The target is a LicD/FKTN/FKRP nucleotidyltransferase domain-containing protein from Bacillota.

Target sequence: MNELQKVEFDLLCEAVRIFSDLNLTYYLVCGSALGAIKYGGFIPWDDDMDIALPRDDYEIFIKEAGCRLPDGLFLQNHHTEASFPQIFSKLRNSRTTYIEKSISALPINHGVYIDIFPLDEYPADRGAQRRLEFEKQRLFLKLSVVYCSKKTGRAALYQHLNRLFHYDRHVHENVERLERVLTCSNGQRSDILCNHGNWQGSLEYAPREQYGDGAWADFEGLRVRVPEKYDDYLTQKYGDWRADLPPEEQVGHHYAEIIDLCRPYTDYMEELPGGGIHIKSQ

Starting minibinder: MLSIYEIVEAVLLLLFEIIFDLEKKVEKMGKRERKKQEKKLEKLYNFMEELLEEIEESFKEFQKNN

This is the structural model for those sequences.
Amino acid sequence: MNELQKVEFDLLCEAVRIFSDLNLTYYLVCGSALGAIKYGGFIPWDDDMDIALPRDDYEIFIKEAGCRLPDGLFLQNHHTEASFPQIFSKLRNSRTTYIEKSISALPINHGVYIDIFPLDEYPADRGAQRRLEFEKQRLFLKLSVVYCSKKTGRAALYQHLNRLFHYDRHVHENVERLERVLTCSNGQRSDILCNHGNWQGSLEYAPREQYGDGAWADFEGLRVRVPEKYDDYLTQKYGDWRADLPPEEQVGHHYAEIIDLCRPYTDYMEELPGGGIHIKSQ
Amino acid sequence: MLSIYEIVEAVLLLLFEIIFDLEKKVEKMGKRERKKQEKKLEKLYNFMEELLEEIEESFKEFQKNN
């Protein structure tokens, strides 16, 4: 493990301890599931750690985690930080710095993190599906205005919409509305679960049985759960996942503007007049 | 009764939906046709930016006068 992966692994260990103490169902997902099955840990060039829980288990976790986390660890979601524009959680190490350009202007925790996603039921009724996707698209668009993105194409249009309608002033409200939209069909015991927080489109809609009771795997010496039918899950996500990537494709794709594993993110931020927080000028 | 702002918002969001659908269709086209249609999409984005700028100026003038 590289030094960044070691920090993420410590976060994973704390999350898994809490999941175990609370008897929660969870799964490593996406590249983390692939890493567990294919590499016994992190994919060597990958800096991501992704975990998903069924909605009911996720709600227990976010309610109970705060009092169980050691000092310096922070569970970030729209309940704990009103400016956080996502319907999922990040478990942050506040004593480190990992500032991503796209969100660098937000007054939030910018520590090294792992992602913790809820899984929601996708309705079987096509009318309900269309209504969900319509409202989901509109609310994600409104939330997208807070990202520091290119000033061309679709990103430029988002900036104009924000100047007209001030969506950046309604982040918390719109995240709550989005969560209500995404959870309104839960309890139906639908055949399909979706991780709406992870942006990969149709790849995030999966048969419930792929997750199931889970399968146990080793991740850097830690016992973890992955989707029960991990071959089907990984095949849906990645195709022929057993094949090695060409050497030129074995690279990380995440860009942090500032990484400092020895200093808290607050050392890189300054408070503006009016109470905003921004990255200090370098 | 919807305000002028709510009506304009609804229309703009519908236009974005149409643009997103066009992007999906263009992405599925063959190389020659896709390249041609991508240039048209770029012109559409530029037009939308200009339109949004004019709407912004119009809203500023409306607010000053009311």
């Amino acid at each position: 493990m590289n030094e960044l992966q070691k920090v993420e692994f410590d976060l994973l260990c704390e999350a898994v301890r809490i999941f175990s103490d609370l008897n929660l169902t969870y799964y490593l997902v996406c590249g983390s599931a692939l890493g567990a099955i294919k590499y016994g840990g992190f994919i060597p060039w990958d800096d991501d750690m992704d975990i998903a829980l069924p909605r009911d288990d996720y709600e227990i976790f976010i309610k109970e985690a705060g009092c169980r986390l050691p000092d310096g660890l922070f569970l970030q979601n729209h309940h704990t930080e009103a400016s956080f524009p996502q319907i999922f959680s990040k478990l942050r190490n506040s004593r480190t710095t990992y500032i991503e350009k796209s969100i660098s202007a937000l007054p939030i925790n910018h520590g090294v993190y792992i992602d913790i996603f809820p899984l929601d039921e996708y309705p079987a009724d096509r009318g309900a599906q269309r209504r969900l996707e319509f409202e989901k698209q509109r609310l994600f668009l409104k939330l997208s205005v807070v990202y520091c993105s290119k000033k061309t194409g679709r990103a430029a249009l988002y900036q104009h919409l924000n100047r007209l309608f001030h969506y950046d002033r309604h982040v918390h409200e719109n995240v709550e509305r989005l969560e209500r939209v995404l959870t309104c069909s839960n309890g139906q015991r639908s055949d399909i679960l979706c991780n709406h927080g992870n942006w990969q489109g149709s790849l995030e809609y999966a048969p419930r049985e792929q997750y199931g009771d889970g399968a146990w795997a080793d991740f850097e010496g830690l016992r973890v759960r992955v989707p029960e039918k991990y071959d089907d899950y990984l095949t849906q996500k990645y195709g022929d996942w057993r094949a090695d990537l060409p050497p030129e494709e074995q690279v990380g794709h995440h860009y942090a503007e500032i990484i400092d594993l020895c200093r808290p993110y607050t050392d890189y931020m300054e408070e503006l007049p009016g109470g905003g927080i921004h990255i200090k000028s370098q | 009764m919807l305000s002028i702002y709510e009506i304009v918002e609804a229309v703009l969001l519908l236009l974005f939906e149409i643009i997103f659908d066009l992007e999906k269709k263009v992405e599925k086209m063959g190389k020659r046709e896709r390249k041609k249609q991508e240039k048209k999409l770029e012109k559409l984005y530029n037009f939308m930016e200009e339109l949004l700028e004019e709407i912004e100026e119009s809203f500023k003038e409306f607010q000053k006068n009311n």

Structures and binding outcomes alike are computed predictions, not measurements.

## Candidate 1: position 16

With F16T in its first helix, the binder is predicted to bind worse than the starting design, our initial template. The phenylalanine lies against the target's L141, L157, Y158 and L161, whereas the threonine version cannot be placed reliably. A small polar side chain presumably leaves too much of this hydrophobic patch uncovered here, and the template stays.

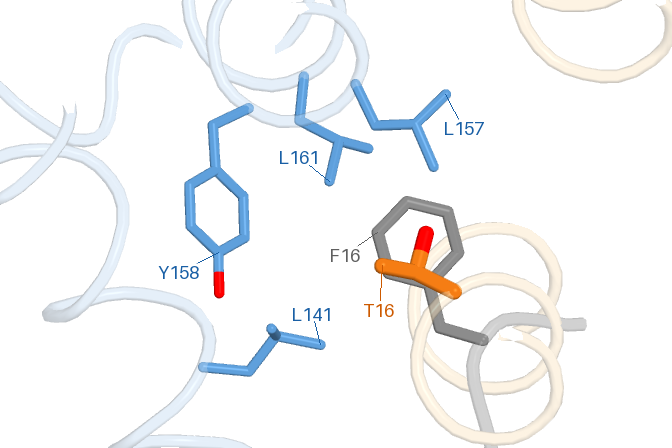
F16T beside target L141, L157, Y158 and L161, with the old side chain gray, the new one orange and target residues blue. These views use one predicted model apiece and draw its polar contacts as dashes; the description keeps to bonds found in a majority of the models.

## Candidate 2: positions 10 and 14

With A10E and L14D installed, the model gives us a superior binder. Neither original residue touches the target consistently, but both new carboxylates form salt bridges with target R138, and the binder's existing E17 joins them. An acidic cluster around an arginine is a likely source of the gain, though we cannot divide the credit. This becomes the template.

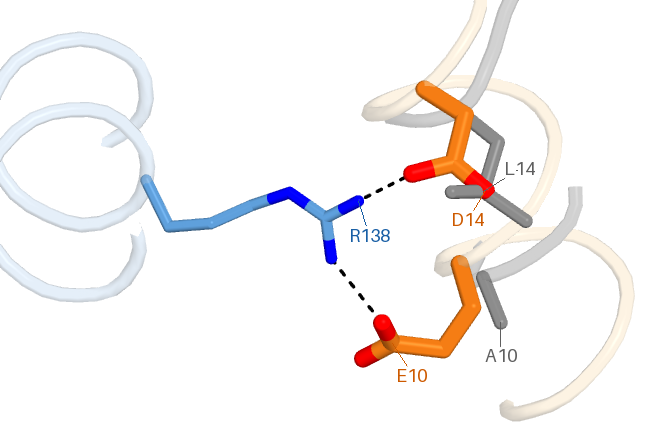
A10E and L14D with target R138.

## Candidate 3: positions 12 and 53

Once L12E and E53F are present, the predicted hold on the target loosens sharply. In the template, L12 rests against target F165, and E53, on the second helix, against target H160. The candidate has no dependable pose. A charge beside F165 could be costly, as could a bulky ring beside H160, and both mutations are dropped.

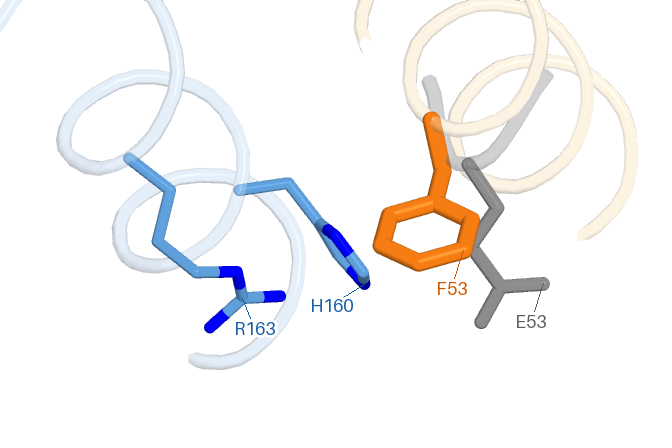
E53F laid onto the earlier design's pose, near target H160 and R163.

## Candidate 4: positions 9 and 16

Carrying E9M and F16I, the binder is expected to be far weaker than the template. E9 normally forms a salt bridge with target K142, hydrogen-bonds to Y167 and lies against that ring and F165. Methionine cannot reproduce the polar interactions, and isoleucine offers the target's hydrophobic patch less surface than F16 does. Either could explain why no convincing complex emerges, and neither is kept.

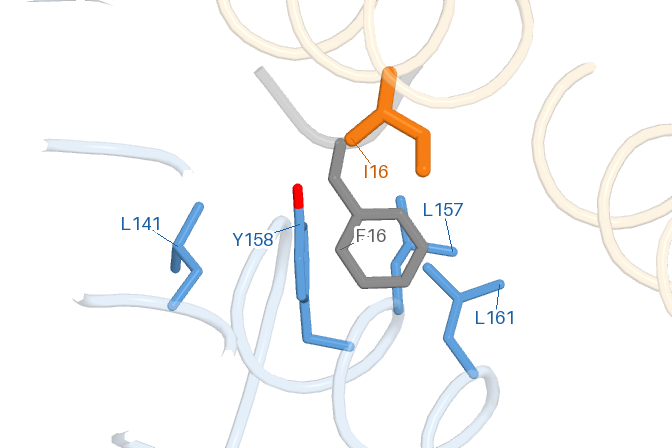
F16I with target L141, L157, Y158 and L161.

## Candidate 5: positions 24, 45 and 52

The binder with K24D, Y45F and L52M should, by prediction, bind more avidly than the template. K24 has no stable partner, while aspartate pairs with target R154, a sensible charge reversal beside an arginine. F45 keeps the tyrosine's contacts with target G153 and L157 and adds R154. M52 stays against target H160 but leaves L157.

The first helix's contacts shift too: binder F20 gains a backbone hydrogen bond with R154, and F16 loses touch with target L141 and Y158. No mutation is isolated here, and all three enter the template.

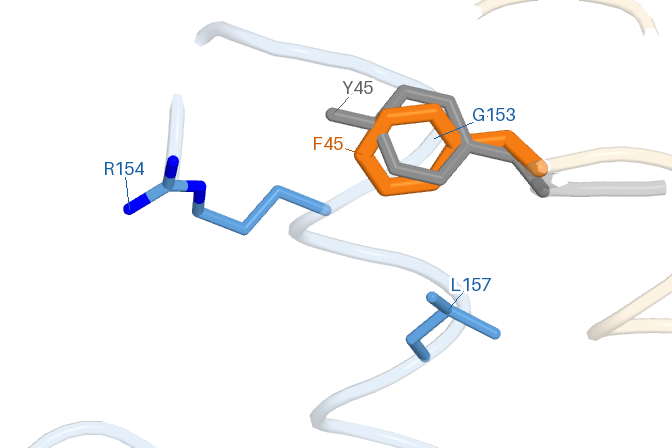
Y45F with target G153, R154 and L157.

## Candidate 6: positions 9, 16 and 20

For E9Q, F16L and F20D, the computed change in binding is a large decrease. Q9 retains the contacts with target F165 and Y167, hydrogen bond included, while L16 keeps L161 but loses L157. The biggest difference is at F20, which by now spans target L141, R154, L157 and Y158. Aspartate offers only a salt bridge to R154, and the bridges from binder D24 to R154 and binder E27 to target K151 disappear. Losing the ring is my main suspect, though that is inference. The template stands.

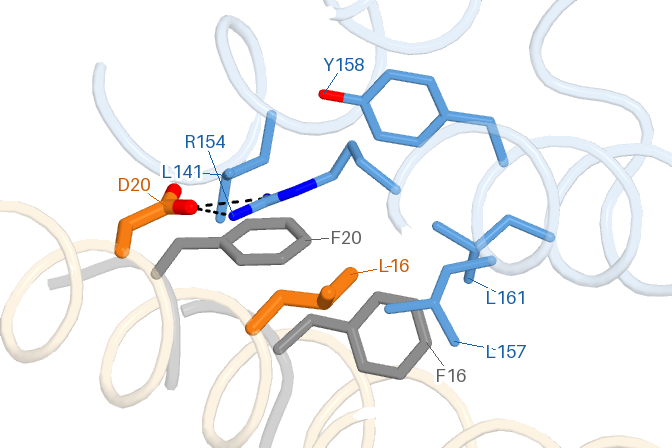
F20D and F16L with target L141, R154, L157, Y158 and L161.

## Candidate 7: position 16

With F16T in the current template, the binder is predicted to bind better. F16 here touches target L157 and L161; threonine touches L141 and L161, and binder M52 now reaches L157 and L161.

This same mutation hurt the starting design, so context matters. Plausibly, with F20 covering more of the patch and new salt bridges securing the helix, the ring at 16 is dispensable, and removing it makes room for the methionine. T16 is carried forward.

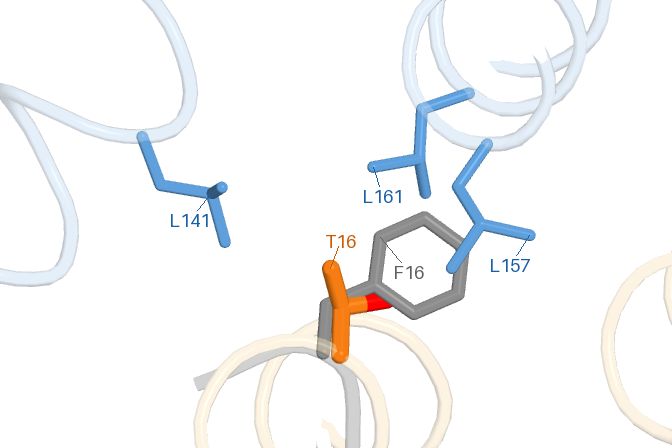
F16T with target L141, L157 and L161.

## Candidate 8: positions 22, 55 and 56

With L22F, I55T and E56A installed, we get a roughly equivalent binder in the model. Position 22 has no regular target contact either way, and T55 still meets target L164. Alanine gives up E56's hydrogen bond to target H160 and salt bridge to R163, only grazing R163 and L164. Binder E49 picks up a hydrogen bond to H160, which may compensate. The template is unchanged.

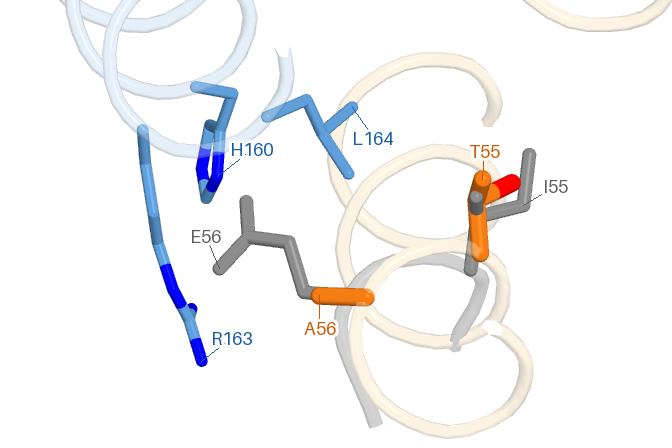
E56A and I55T with target H160, R163 and L164.

## Candidate 9: positions 17, 19 and 56

Given E17L, I19L and E56A, the predicted grip stays about the same. L17 loses the salt bridge to target R138 but lies along Q137, R138 and L141, so nonpolar contact may substitute for charge. L19 just brushes target L157, which I19 does not reach. A56 again sheds its polar interactions while binder E49 bonds to target H160. None is adopted.

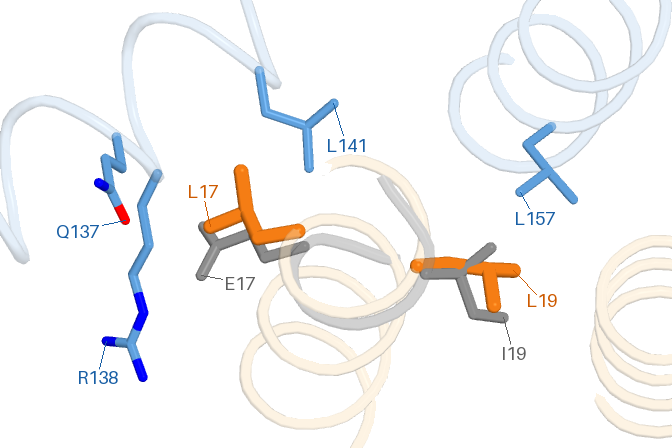
E17L and I19L with target Q137, R138, L141 and L157.

## Candidate 10: position 45

Carrying F45Y, the binder is expected to be much like the template. Both rings sit against target G153 and L157; tyrosine also reaches R154, while binder F20 loses L157. The hydroxyl seems immaterial, suggesting that the gain in candidate 5 owes more to D24, M52 or both. F45 stays.

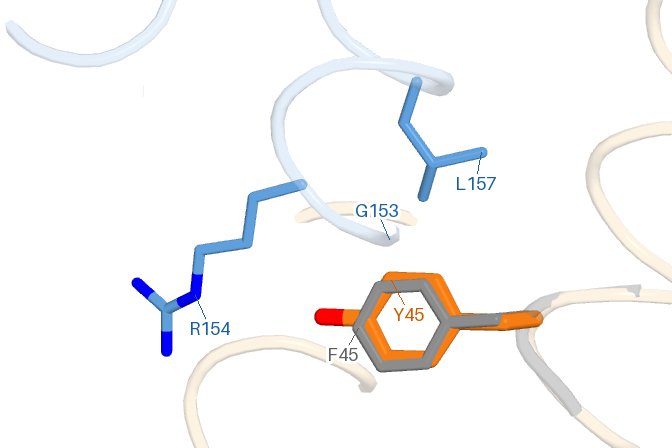
F45Y with target G153, R154 and L157.

## Candidate 11: positions 17 and 61

The binder with E17L and E61I is predicted to bind about as avidly as the template. Leucine again trades a salt bridge for nonpolar contact with target R138, which binder E10 and D14 are probably enough to satisfy. Position 61 makes no lasting contact with either side chain. We keep the template.

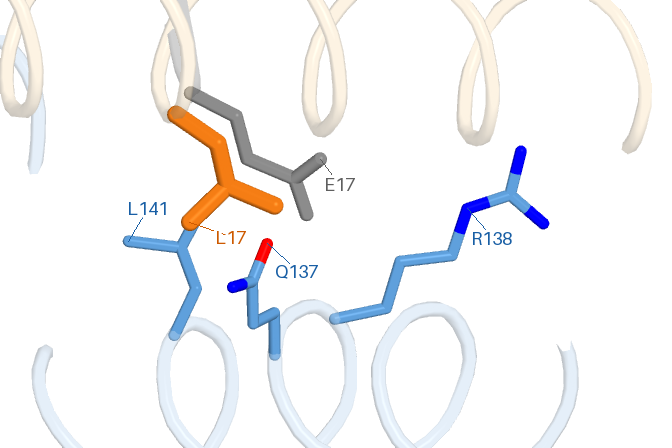
E17L with target Q137, R138 and L141.

## Candidate 12: positions 17 and 55

For E17L with I55T, the computed binding is essentially unchanged. L17 once more lies against target Q137, R138 and L141. Threonine, branched like isoleucine, preserves the contact with target L164, which binder M52 now also reaches. Both positions look tolerant, but neither mutation is taken up.

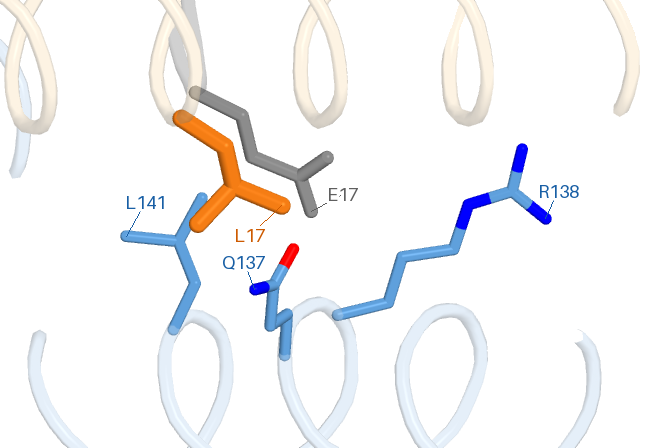
E17L against target Q137, R138 and L141.

## Candidate 13: positions 5, 9 and 12

With Y5E, E9P and L12V in place, the binder is predicted to bind worse. Position 5 loses a glancing contact with target F165, while V12 still touches that ring. P9 also touches F165 but abandons E9's salt bridge to target K142 and its interactions with Y167. Proline may disturb the helix as well, making it the likeliest cause, though it is not tested alone. The template remains.

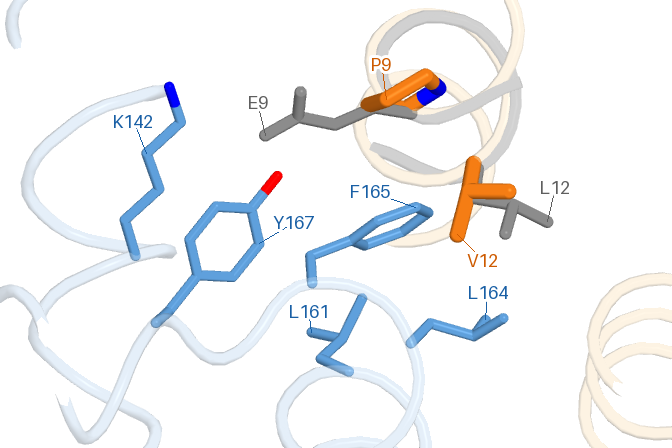
E9P and L12V with target K142, L161, L164, F165 and Y167.

## Candidate 14: positions 16, 53 and 56

With T16S, E53D and E56N installed, the model gives a far inferior binder. Serine, lacking threonine's methyl group, scarcely reaches target L141 and L161. N56 still touches target R163 and L164, but the hydrogen bond to H160 and salt bridge to R163 pass to D53.

Since E56A is tolerated, I suspect the thinner packing at 16, perhaps compounded by aspartate and asparagine being poor helix formers. The contacts alone do not account for so large a drop. All three are discarded.

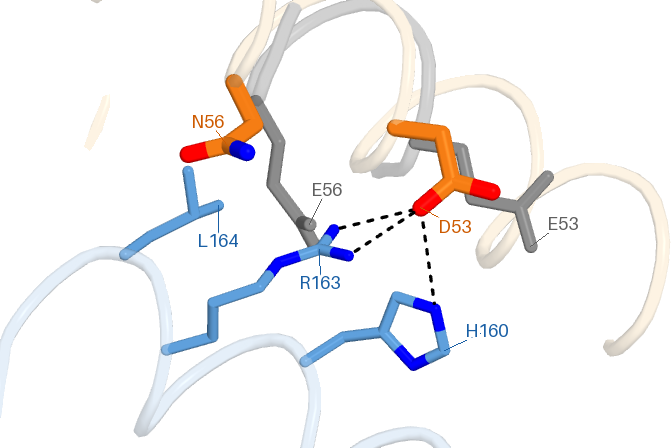
E56N and E53D with target H160, R163 and L164.

## Candidate 15: position 62

With F62Y present, the predicted hold is about the same. Neither ring engages the target consistently, so the hydroxyl has no evident partner there, and F62 is retained.

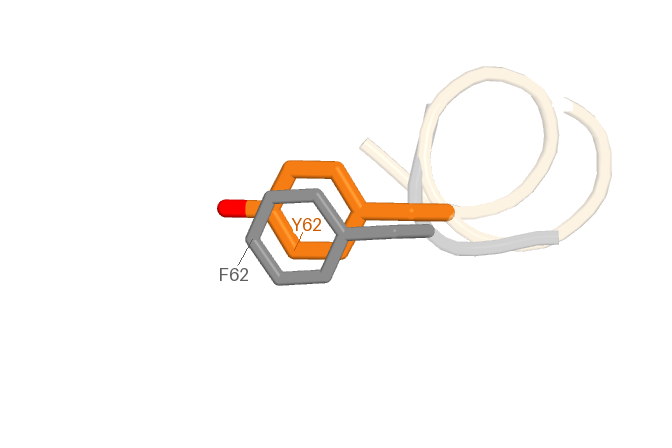
F62Y, with no target residue close enough to be drawn.

## What this target wants

The best design is candidate 7, carrying A10E, L14D, F16T, K24D, Y45F and L52M. It has a confidently modelled interface and is predicted to bind far better than the start.

Final sequence: MLSIYEIVEEVLLDLTEIIFDLEDKVEKMGKRERKKQEKKLEKLFNFMEELMEEIEESFKEFQKNN

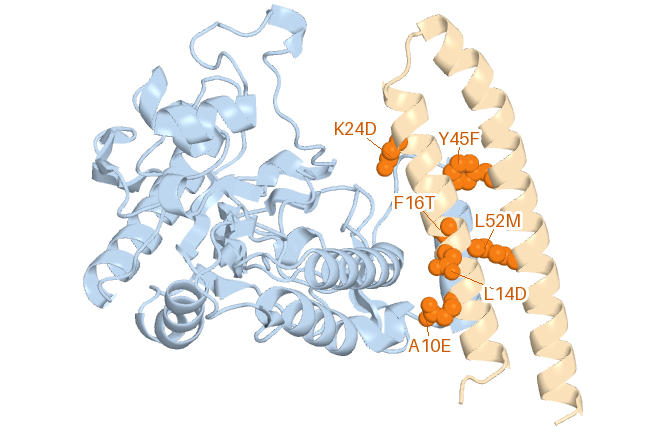
The final complex, with the target pale blue, the binder pale orange and side chains that differ from the start as orange spheres.

The predictions favor a hydrophobic center bordered by acids. Binder L13, F20, an aromatic at 45, M48 and M52 cover the target's patch of L141, L157, Y158 and L161, while L12 and F59 meet target F165 and L164. Position 16 depends on its neighbors: phenylalanine is favored in the starting design, threonine once the surrounding mutations are present.

Around this center, they favor binder E9 facing target K142 and Y167, E10 and D14 facing R138, E23 and D24 facing R154, and E27 facing K151. There is more latitude at binder positions 17, 55 and 56, and changes at 22, 61 and 62 appear neutral.

They argue against a charge at binder position 12 or 20, methionine or proline at 9, serine at 16 and phenylalanine at 53, although each of these appears only alongside other mutations.